Biochemist: The target is an HPt domain-containing protein from Pseudomonadota, and the binder is a nanobody, numbered sequentially along the chain.
Target sequence: MQLESQTDHIAILSLMLVGMLIKRLEEVGQLDDGTARHIHRLVGSVRTHATNAGLKDLNILFDNIDRSLGERQLVS
Starting nanobody: QVQLQESGGGLVQAGGSLRLSCAVSGIDFSGYNMYWYRQAPGKQRELVAIIRPNGKMGYADSAKGRFTISRDNTKNTVYLQMDNLKPEDTAVYYCNAFDFFSTYWGQGTQVTVSS

Computed backbone of the complex, before any changes:
Amino acid sequence: MQLESQTDHIAILSLMLVGMLIKRLEEVGQLDDGTARHIHRLVGSVRTHATNAGLKDLNILFDNIDRSLGERQLVS
Amino acid sequence: QVQLQESGGGLVQAGGSLRLSCAVSGIDFSGYNMYWYRQAPGKQRELVAIIRPNGKMGYADSAKGRFTISRDNTKNTVYLQMDNLKPEDTAVYYCNAFDFFSTYWGQGTQVTVSS
């Protein structure tokens, strides 16, 4: 339990940091469409692996990243 | 305690204009993406407009050219100026705040456009 709990905390922190960095790069205009698409594909792969590993608590964080990246097409 | 309070809805004739406001308290407003959504009876809630902390804006196709989102970080308020309103714009309009960690919704304000 304790080892799994530490792993869960590290995974949560990592996804939160990724999301915050994506958000900040968007705000300063430093995230181009190619990089954003590449990140989106990688996050999708990580979501698949996390789902297969039973880490469903991460779904909200994956959804937040998808929301941020998916909204790029609407923003000029 | 986070609060999003919409105002400015009402009844307006087709072709008219309304300005919605959403006053936000209890969060660091300047760091949040702000959104307007709407939900017509029997339909799913849909995105209308987004404004990011840096001022960049986005619009759904149904709103482009007629609606303008804006924000005033000194008043912790987001606005939706709606021009050339049509009966199909009739809906409850919701304010939404998202900062990647948290999401908050207002109670909604009714907009009714008569023909």
Every structure and every binding change here is computed, coming from a model that scores predicted interfaces, and none of it is measured. Take N96V + T103V first. Both positions are in CDR3. How does the double mutant do?

Structural biologist: It comes out behind in the prediction, so the start remains the incumbent. In the start, the side chain of the binder's Asn96 hydrogen-bonds to the target's Arg67, while Thr103 sits only loosely near the same arginine. With valine at both positions, the model no longer places either residue with confidence. A likely reason is polarity, since valine's side chain cannot hydrogen-bond to Arg67. The two changes come together, so neither can be blamed alone.

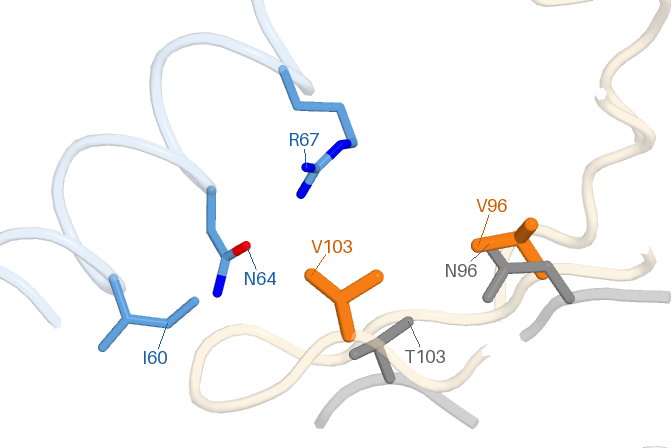
Close-up of N96V + T103V, with the old side chains in gray, the new ones in orange and the target's Ile60, Asn64 and Arg67 in blue. In every panel, a dashed line is a polar contact in that particular model; the discussion ignores those that don't recur across predictions.

Biochemist: Further along CDR3, what about D99N + F101H? One change removes a negative charge, and the other swaps a phenylalanine for a smaller, more polar ring.

Structural biologist: This mutant also falls behind in the prediction, and the start stays in place. Phe101 of the binder packs against two target methionines, Met16 and Met20, and Asp99 lies at the edge of contact with the target's Lys23. Neither replacement is placed confidently. Histidine is more polar than phenylalanine, which probably suits a pair of methionines less well, but the loss of the aspartate's charge could matter too.

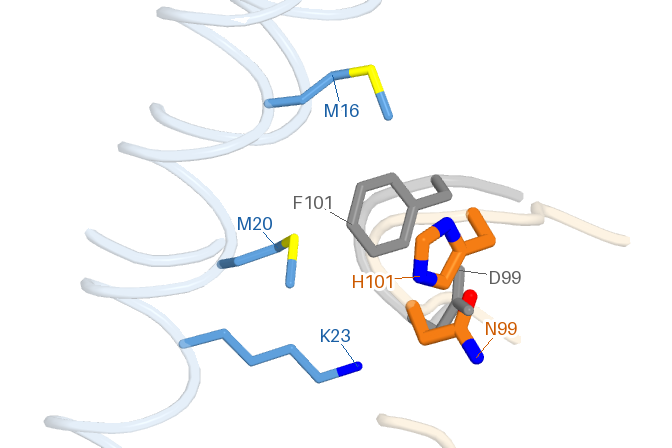
Close-up of D99N + F101H, with the target's Met16, Met20 and Lys23.

Biochemist: Next is F100T, a single change at the neighbouring CDR3 position. It trades a large aromatic ring for a small, partly polar side chain.

Structural biologist: F100T is predicted to bind less well than the incumbent, so Phe100 is kept. That phenylalanine packs on the target's Gly19, Asn64 and Ile65, and its backbone hydrogen-bonds to Asn64. The model gives no trustworthy position for the threonine. The simplest inference is size: threonine has far less surface to bury against the target.

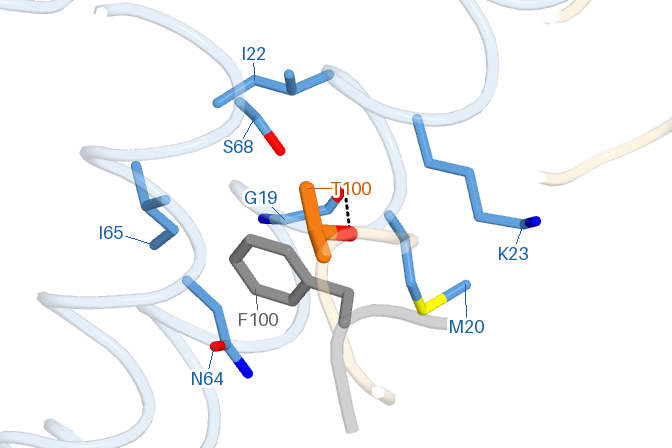
Close-up of F100T, with the target's Gly19, Met20, Ile22, Lys23, Asn64, Ile65 and Ser68.

Biochemist: Now to CDR2, with M57N. A greasy side chain becomes a polar one. Does the target notice?

Structural biologist: Hardly. The mutant comes out level with the incumbent, and Met57 is retained. Before and after the change, residue 57 makes the same contact, a hydrogen bond between its own backbone and the backbone of the target's Ser76. Because the side chain has no part in that bond, swapping it would be expected to matter little.

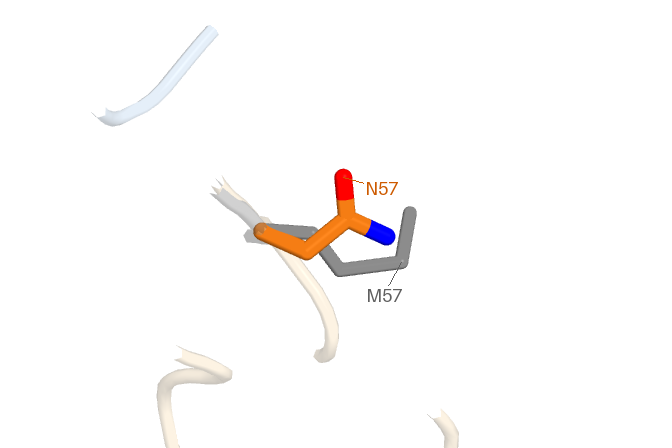
Close-up of M57N, where no target residue is close enough to be drawn.

Biochemist: Back to position 101 in CDR3, this time with F101M. The side chain stays hydrophobic but loses its ring.

Structural biologist: F101M comes out ahead in the prediction and becomes the new incumbent. Phe101 packs on the target's Met16 and Met20. Met101 keeps Met16 but trades Met20 for Ile60 and Leu61. Elsewhere, the binder's Asn33 gains hydrogen bonds to Glu26, through its side chain, and to Glu27, through its backbone. Gly31's backbone bond moves from Lys23 to Arg24, while Tyr35 stops packing on Arg67 and Ile50 stops packing on Glu71. Methionine's flexible, unbranched chain may fit better than a rigid ring among these hydrophobic side chains.

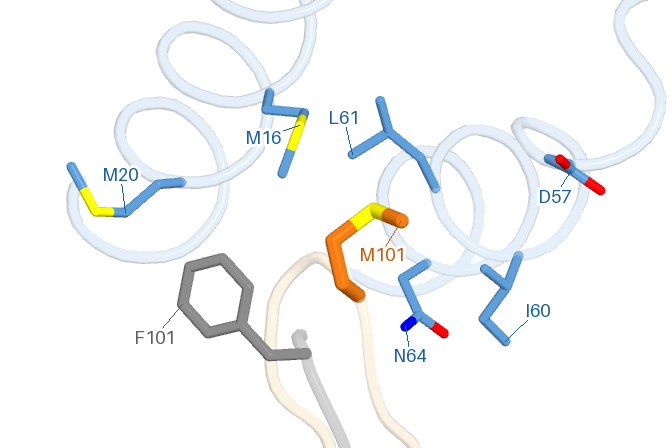
Close-up of F101M, with the target's Met16, Met20, Asp57, Ile60, Leu61 and Asn64.

Biochemist: With Met101 in place, consider F100I. It is hydrophobic again, but branched and smaller than phenylalanine.

Structural biologist: The prediction puts it on a par with the incumbent, so Phe100 stays. In the Met101 design, Phe100 packs on the target's Met16, Met20 and Leu61. Ile100 keeps Met20, picks up Gly19, Asn64 and Ile65, and makes a backbone hydrogen bond to Asn64. Against that, Ser102 and Thr103 each lose a hydrogen bond to Asn64. The gains and losses may roughly cancel, as one hydrophobic side chain replaces another.

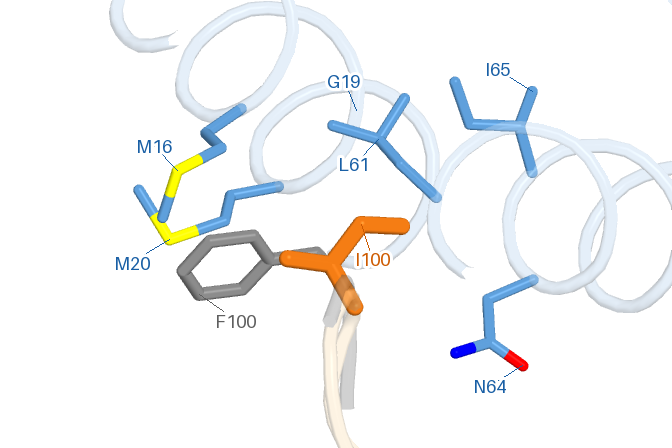
Close-up of F100I, with the target's Met16, Gly19, Met20, Leu61, Asn64 and Ile65.

Biochemist: And M101W? That puts a ring back at 101, larger than the original phenylalanine.

Structural biologist: Tryptophan comes out behind the incumbent in the prediction, and Met101 is kept. Trp101 packs on the target's Met16 and Met20, giving up Ile60 and Leu61, which is the same pair of contacts Phe101 makes in the start. Asn33 also loses its bonds to Glu26 and Glu27, although Tyr35 packs on Arg67 again and Asn54 bonds to the backbone of Glu27. It seems that a bulky, rigid aromatic suits this spot less well than methionine.

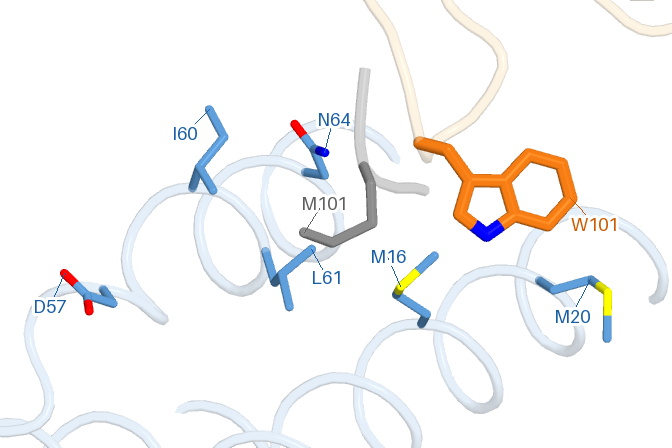
Close-up of M101W, with the target's Met16, Met20, Asp57, Ile60, Leu61 and Asn64.

Biochemist: N96A changes position 96 without touching 103. What happens when the asparagine is cut back to a methyl group?

Structural biologist: The mutant drops far behind in the prediction, and Asn96 remains. As in the start, the asparagine side chain hydrogen-bonds to the target's Arg67. Alanine cannot make that bond, and the model does not settle on a position for it. Since this is a single change, it points to Asn96 itself as important, most likely through its polar side chain.

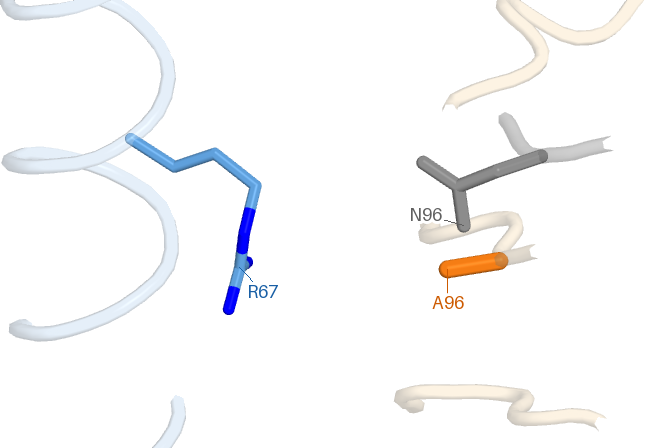
Close-up of N96A, with the target's Arg67.

Biochemist: Position 100 once more, with F100Y. The ring stays and a hydroxyl is added.

Structural biologist: F100Y moves ahead in the prediction and is the new incumbent, carrying Tyr100 and Met101. Tyr100 keeps all of the phenylalanine's packing, on the target's Met16, Met20 and Leu61, and adds Gly19. Its backbone also hydrogen-bonds to Asn64. No contact is listed for the new hydroxyl, so the contacts don't show directly what it contributes. What they do show is an aromatic side chain that stays well packed.

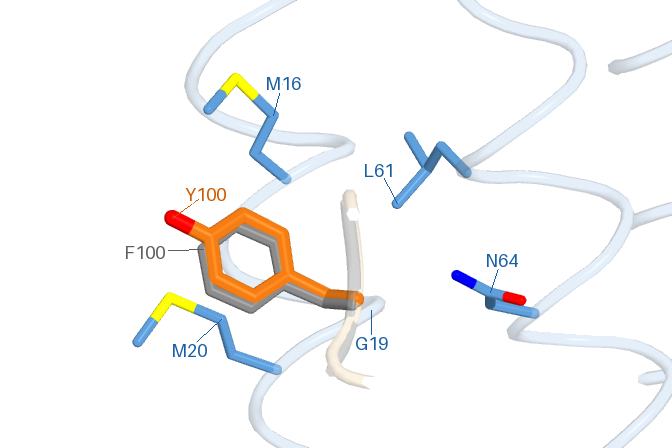
Close-up of F100Y, with the target's Met16, Gly19, Met20, Leu61 and Asn64.

Biochemist: Suppose 96 and 103 change together again, as N96Y + T103M. Both new side chains are much larger.

Structural biologist: This one is predicted to be far worse than the incumbent, which is unchanged. Two side-chain hydrogen bonds are at stake, from Asn96 to the target's Arg67 and from Thr103 to its Asn64. Neither Tyr96 nor Met103 gets a confident placement. Tyrosine can form hydrogen bonds, so polarity alone doesn't account for the result; its bulk may be the trouble. Methionine's part can't be separated out.

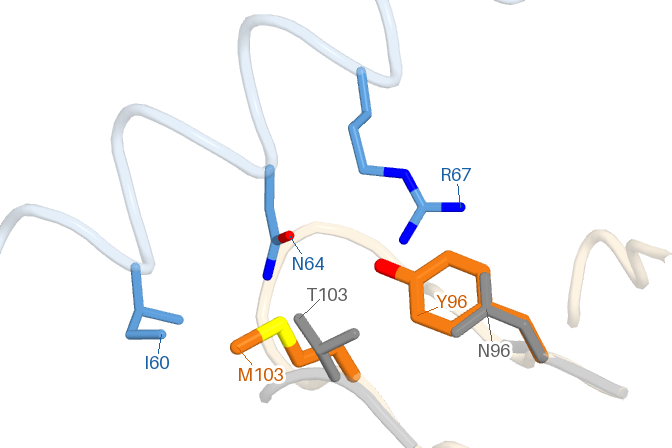
Close-up of N96Y + T103M, laid onto the earlier design's pose, with the target's Ile60, Asn64 and Arg67.

Biochemist: Over in CDR1, G31N gives a bare glycine a polar side chain.

Structural biologist: On its own, G31N lands far behind in the prediction, and the incumbent keeps Gly31. The glycine lies loosely beside the target's Arg24 and Glu27. The model can't place Asn31 reliably, so there are no new contacts to weigh. One possibility is that the added side chain is hard to accommodate where there was none, but the contacts don't establish that.

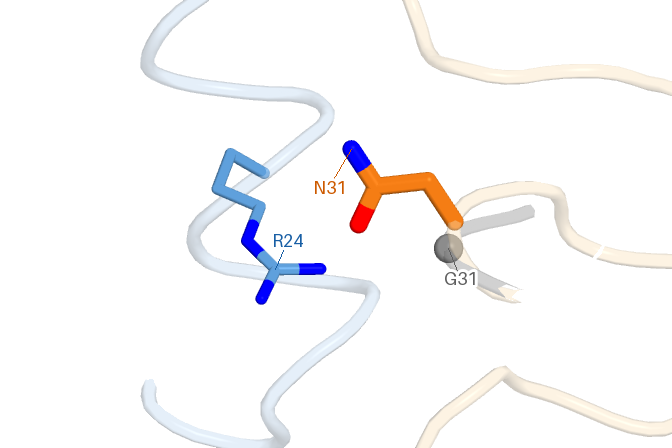
Close-up of G31N, laid onto the earlier design's pose, with the target's Arg24.

Biochemist: Then the same change with a partner, G31N + F98Y. The second change adds a hydroxyl to a CDR3 phenylalanine.

Structural biologist: The pair comes out ahead in the prediction and becomes the incumbent. Asn31 now has a clear place, packing on the target's Arg24 and hydrogen-bonding to it through both side chain and backbone. Tyr98 keeps Phe98's packing on Lys23, Asn64 and Arg67 and its backbone bond to Lys23. It adds packing on Glu71 and side-chain hydrogen bonds to Ser68 and Glu71. Tyr37 and Thr103 each lose a hydrogen bond, to Glu71 and Asn64 respectively. The new hydroxyl on Tyr98 plausibly helps in such polar surroundings. G31N does badly alone, but F98Y is never tried alone, so the credit belongs to the combination.

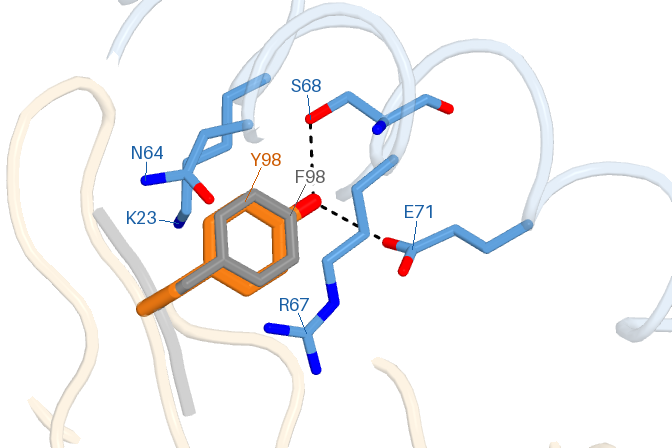
Close-up of F98Y from the G31N + F98Y mutant, with the target's Lys23, Asn64, Arg67, Ser68 and Glu71.

Biochemist: What of M57A + T103D? One change trims CDR2, and the other brings a negative charge to CDR3.

Structural biologist: The double mutant trails the incumbent in the prediction, so Met57 and Thr103 stay. Asp103 does form a salt bridge with the target's Arg67, where Thr103 has only loose contact. Residue 57 lies loosely near Leu74, Val75 and Ser76 either way. Meanwhile Tyr35 loses its packing on Arg67, and Tyr98 loses its packing on Glu71. Those losses may outweigh the salt bridge, but the contacts don't say which change is responsible.

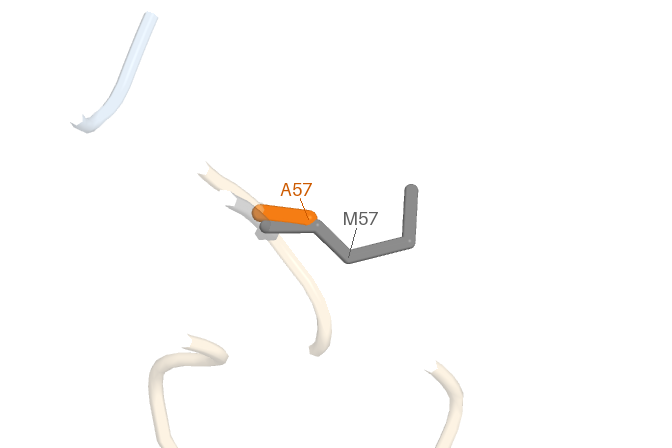
Close-up of M57A from the M57A + T103D mutant, where no target residue is close enough to be drawn.

Biochemist: Y35W + Y100S changes two tyrosines at once, one in CDR1 and one in CDR3.

Structural biologist: It comes out far behind in the prediction, and both tyrosines are kept. Tyr35 packs on the target's Arg67 and Glu71 and hydrogen-bonds to Glu71. Tyr100 packs on Met16, Gly19, Met20 and Leu61. Neither replacement is confidently placed. Serine is too small and polar to fill in for an aromatic ring against those methionines, which probably accounts for part of the drop. How much the tryptophan adds is unknown.

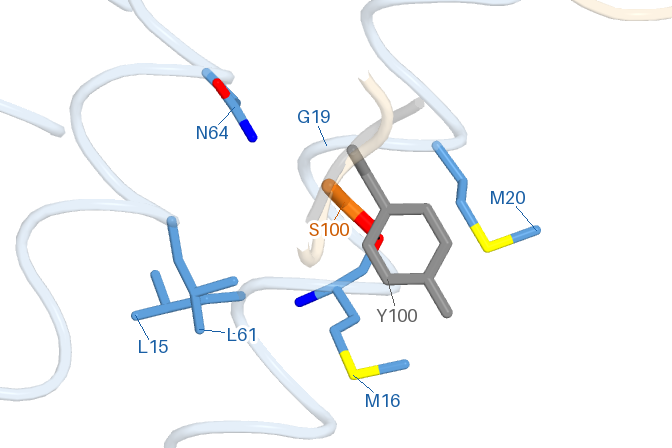
Close-up of Y100S from the Y35W + Y100S mutant, with the target's Leu15, Met16, Gly19, Met20, Leu61 and Asn64.

Biochemist: In CDR2, R52S replaces a long, positively charged side chain with a short neutral one.

Structural biologist: R52S is far behind in the prediction, and Arg52 stays. The arginine forms a salt bridge with the target's Glu26, hydrogen-bonds to that residue's backbone, and packs on Val75. Serine has no charge to offer Glu26 and is much shorter, and its position isn't predicted with confidence. Losing the charge and reach of arginine is the likely cause.

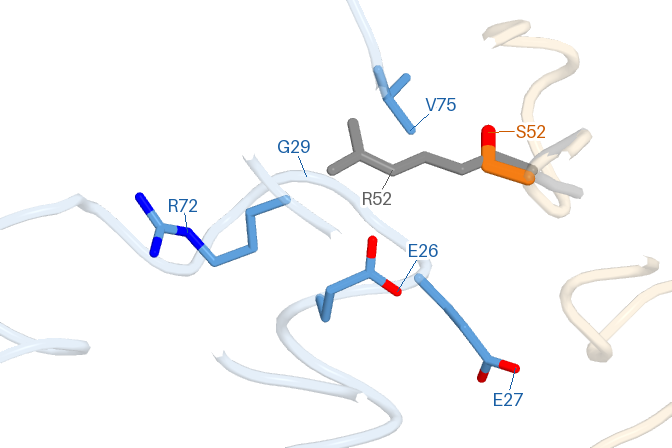
Close-up of R52S, laid onto the earlier design's pose, with the target's Glu26, Glu27, Gly29, Arg72 and Val75.

Biochemist: Y32R puts a positive charge in CDR1. The target has acidic and basic residues nearby, so which matters more?

Structural biologist: As a single change, it comes out behind in the prediction, and Tyr32 is retained. Tyr32 makes only loose contact with the target's Lys23 and Glu27, while Arg32 forms a salt bridge with Glu27. Ile50 also gains packing on Leu74. However, Tyr35 no longer packs on Arg67, nor Tyr98 on Glu71. The new salt bridge apparently doesn't make up for what is lost around it.

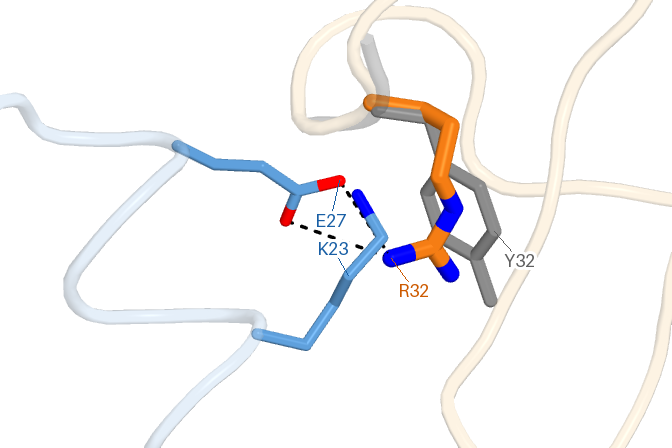
Close-up of Y32R, with the target's Lys23 and Glu27.

Biochemist: And Y32R + T103D, a new positive charge in CDR1 with a new negative one in CDR3?

Structural biologist: Together they come out ahead in the prediction, and this mutant is the new incumbent. Arg32 pairs with the target's Glu27 and packs on Arg24 and Glu27, despite the like charges of Lys23 and Arg24 close by. Asp103 forms a salt bridge with Arg67, and Asp99 gains one with Arg24. Asn31 gives up its contacts with Arg24. Additional pairs of opposite charge are the likely benefit. Y32R falls short alone and T103D is never tested alone, so the gain belongs to the pair.

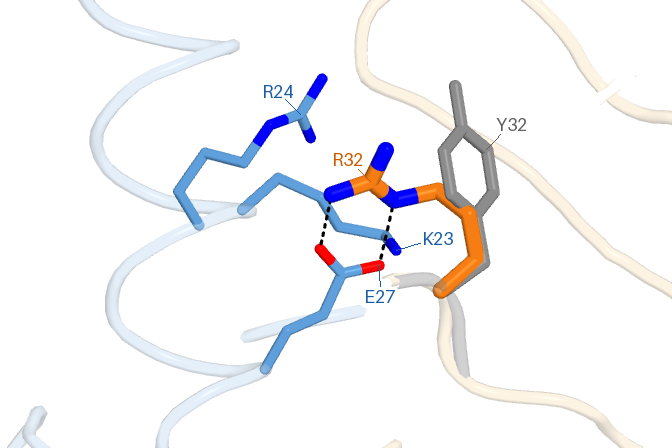
Close-up of Y32R from the Y32R + T103D mutant, with the target's Lys23, Arg24 and Glu27.

Biochemist: N96R tests position 96 with a long, positively charged side chain.

Structural biologist: The mutant falls far behind in the prediction, and Asn96 stays. In place of the asparagine's hydrogen bond to the target's Arg67, Arg96 sets a like charge close to it. Arg32 also loses its packing on Arg24 and Glu27. A few contacts appear elsewhere, such as a hydrogen bond from Tyr35 to Lys23, but they don't rescue the design. Repulsion between the two arginines is a reasonable explanation.

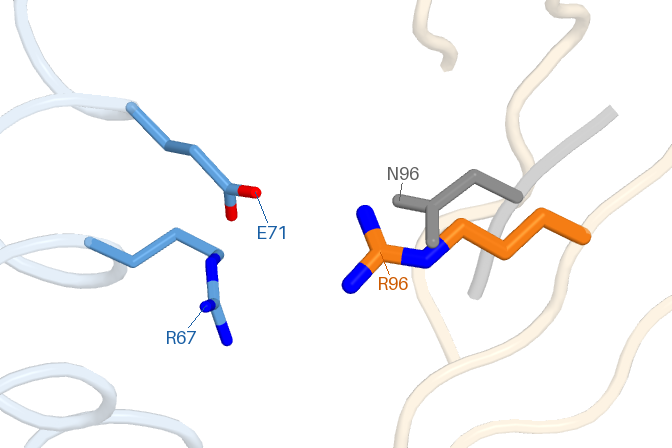
Close-up of N96R, with the target's Arg67 and Glu71.

Biochemist: R52K keeps the positive charge in CDR2 but changes the group that carries it. Is charge enough?

Structural biologist: Not according to the prediction, where R52K comes out behind and Arg52 is kept. Lys52 still forms the salt bridge with the target's Glu26 and the hydrogen bond to its backbone. It packs on Glu27, though, where the arginine packs on Val75. Arg32 also loses its packing on Arg24, and Asn33 its packing on Glu27. Arginine's larger head group may simply cover this surface better.

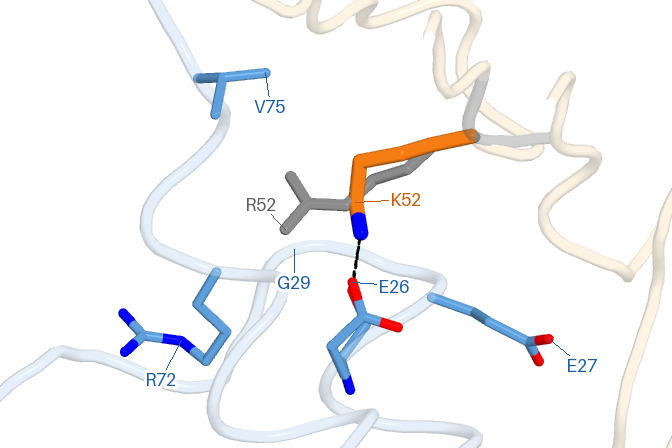
Close-up of R52K, with the target's Glu26, Glu27, Gly29, Arg72 and Val75.

Biochemist: Which design is best overall, then?

Structural biologist: The Y32R + T103D mutant, which also carries G31N, F98Y, F100Y and F101M. It is predicted to bind far better than the start, though whether it binds in reality is unknown.
Final nanobody: QVQLQESGGGLVQAGGSLRLSCAVSGIDFSNRNMYWYRQAPGKQRELVAIIRPNGKMGYADSAKGRFTISRDNTKNTVYLQMDNLKPEDTAVYYCNAYDYMSDYWGQGTQVTVSS

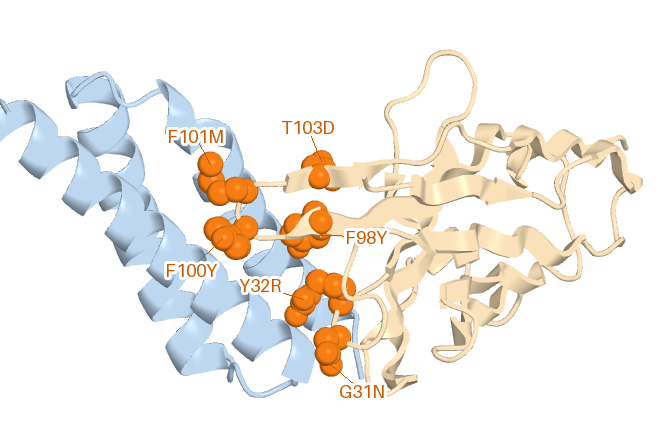
The whole final complex, with the target in pale blue, the binder in pale orange and the side chains that differ from the start shown as orange spheres.

Biochemist: What does this target want from a binder?

Structural biologist: The predictions favor a hydrophobic centre ringed by well-matched polar and charged contacts. In CDR3, positions 100 and 101 face the target's Met16, Met20 and Leu61. Position 100 favors a large aromatic, with tyrosine ahead of phenylalanine. Isoleucine only matches phenylalanine, threonine is worse, and serine does badly alongside Y35W. Position 101 favors methionine over phenylalanine or tryptophan.

Position 96 should stay asparagine, to hydrogen-bond with Arg67. Alanine and arginine both fail there as single changes, and valine and tyrosine fail alongside changes at 103. In CDR2, position 52 wants arginine for Glu26, since lysine falls short and serine does far worse. Position 57 contributes mainly through its backbone, so asparagine is tolerated; alanine is tried only with T103D and remains unsettled.

Other lessons hold only for combinations. Asn31 is favored with Tyr98, and Arg32 with Asp103, while Asn31 and Arg32 each fall behind when introduced alone. Asp103 also sits in a losing pair with M57A, so its salt bridge to Arg67 is no guarantee.

What to avoid is a positive charge at 96, facing Arg67, a small polar side chain at 100, and the loss of arginine at 52. A new salt bridge is worth having only if the contacts around it survive.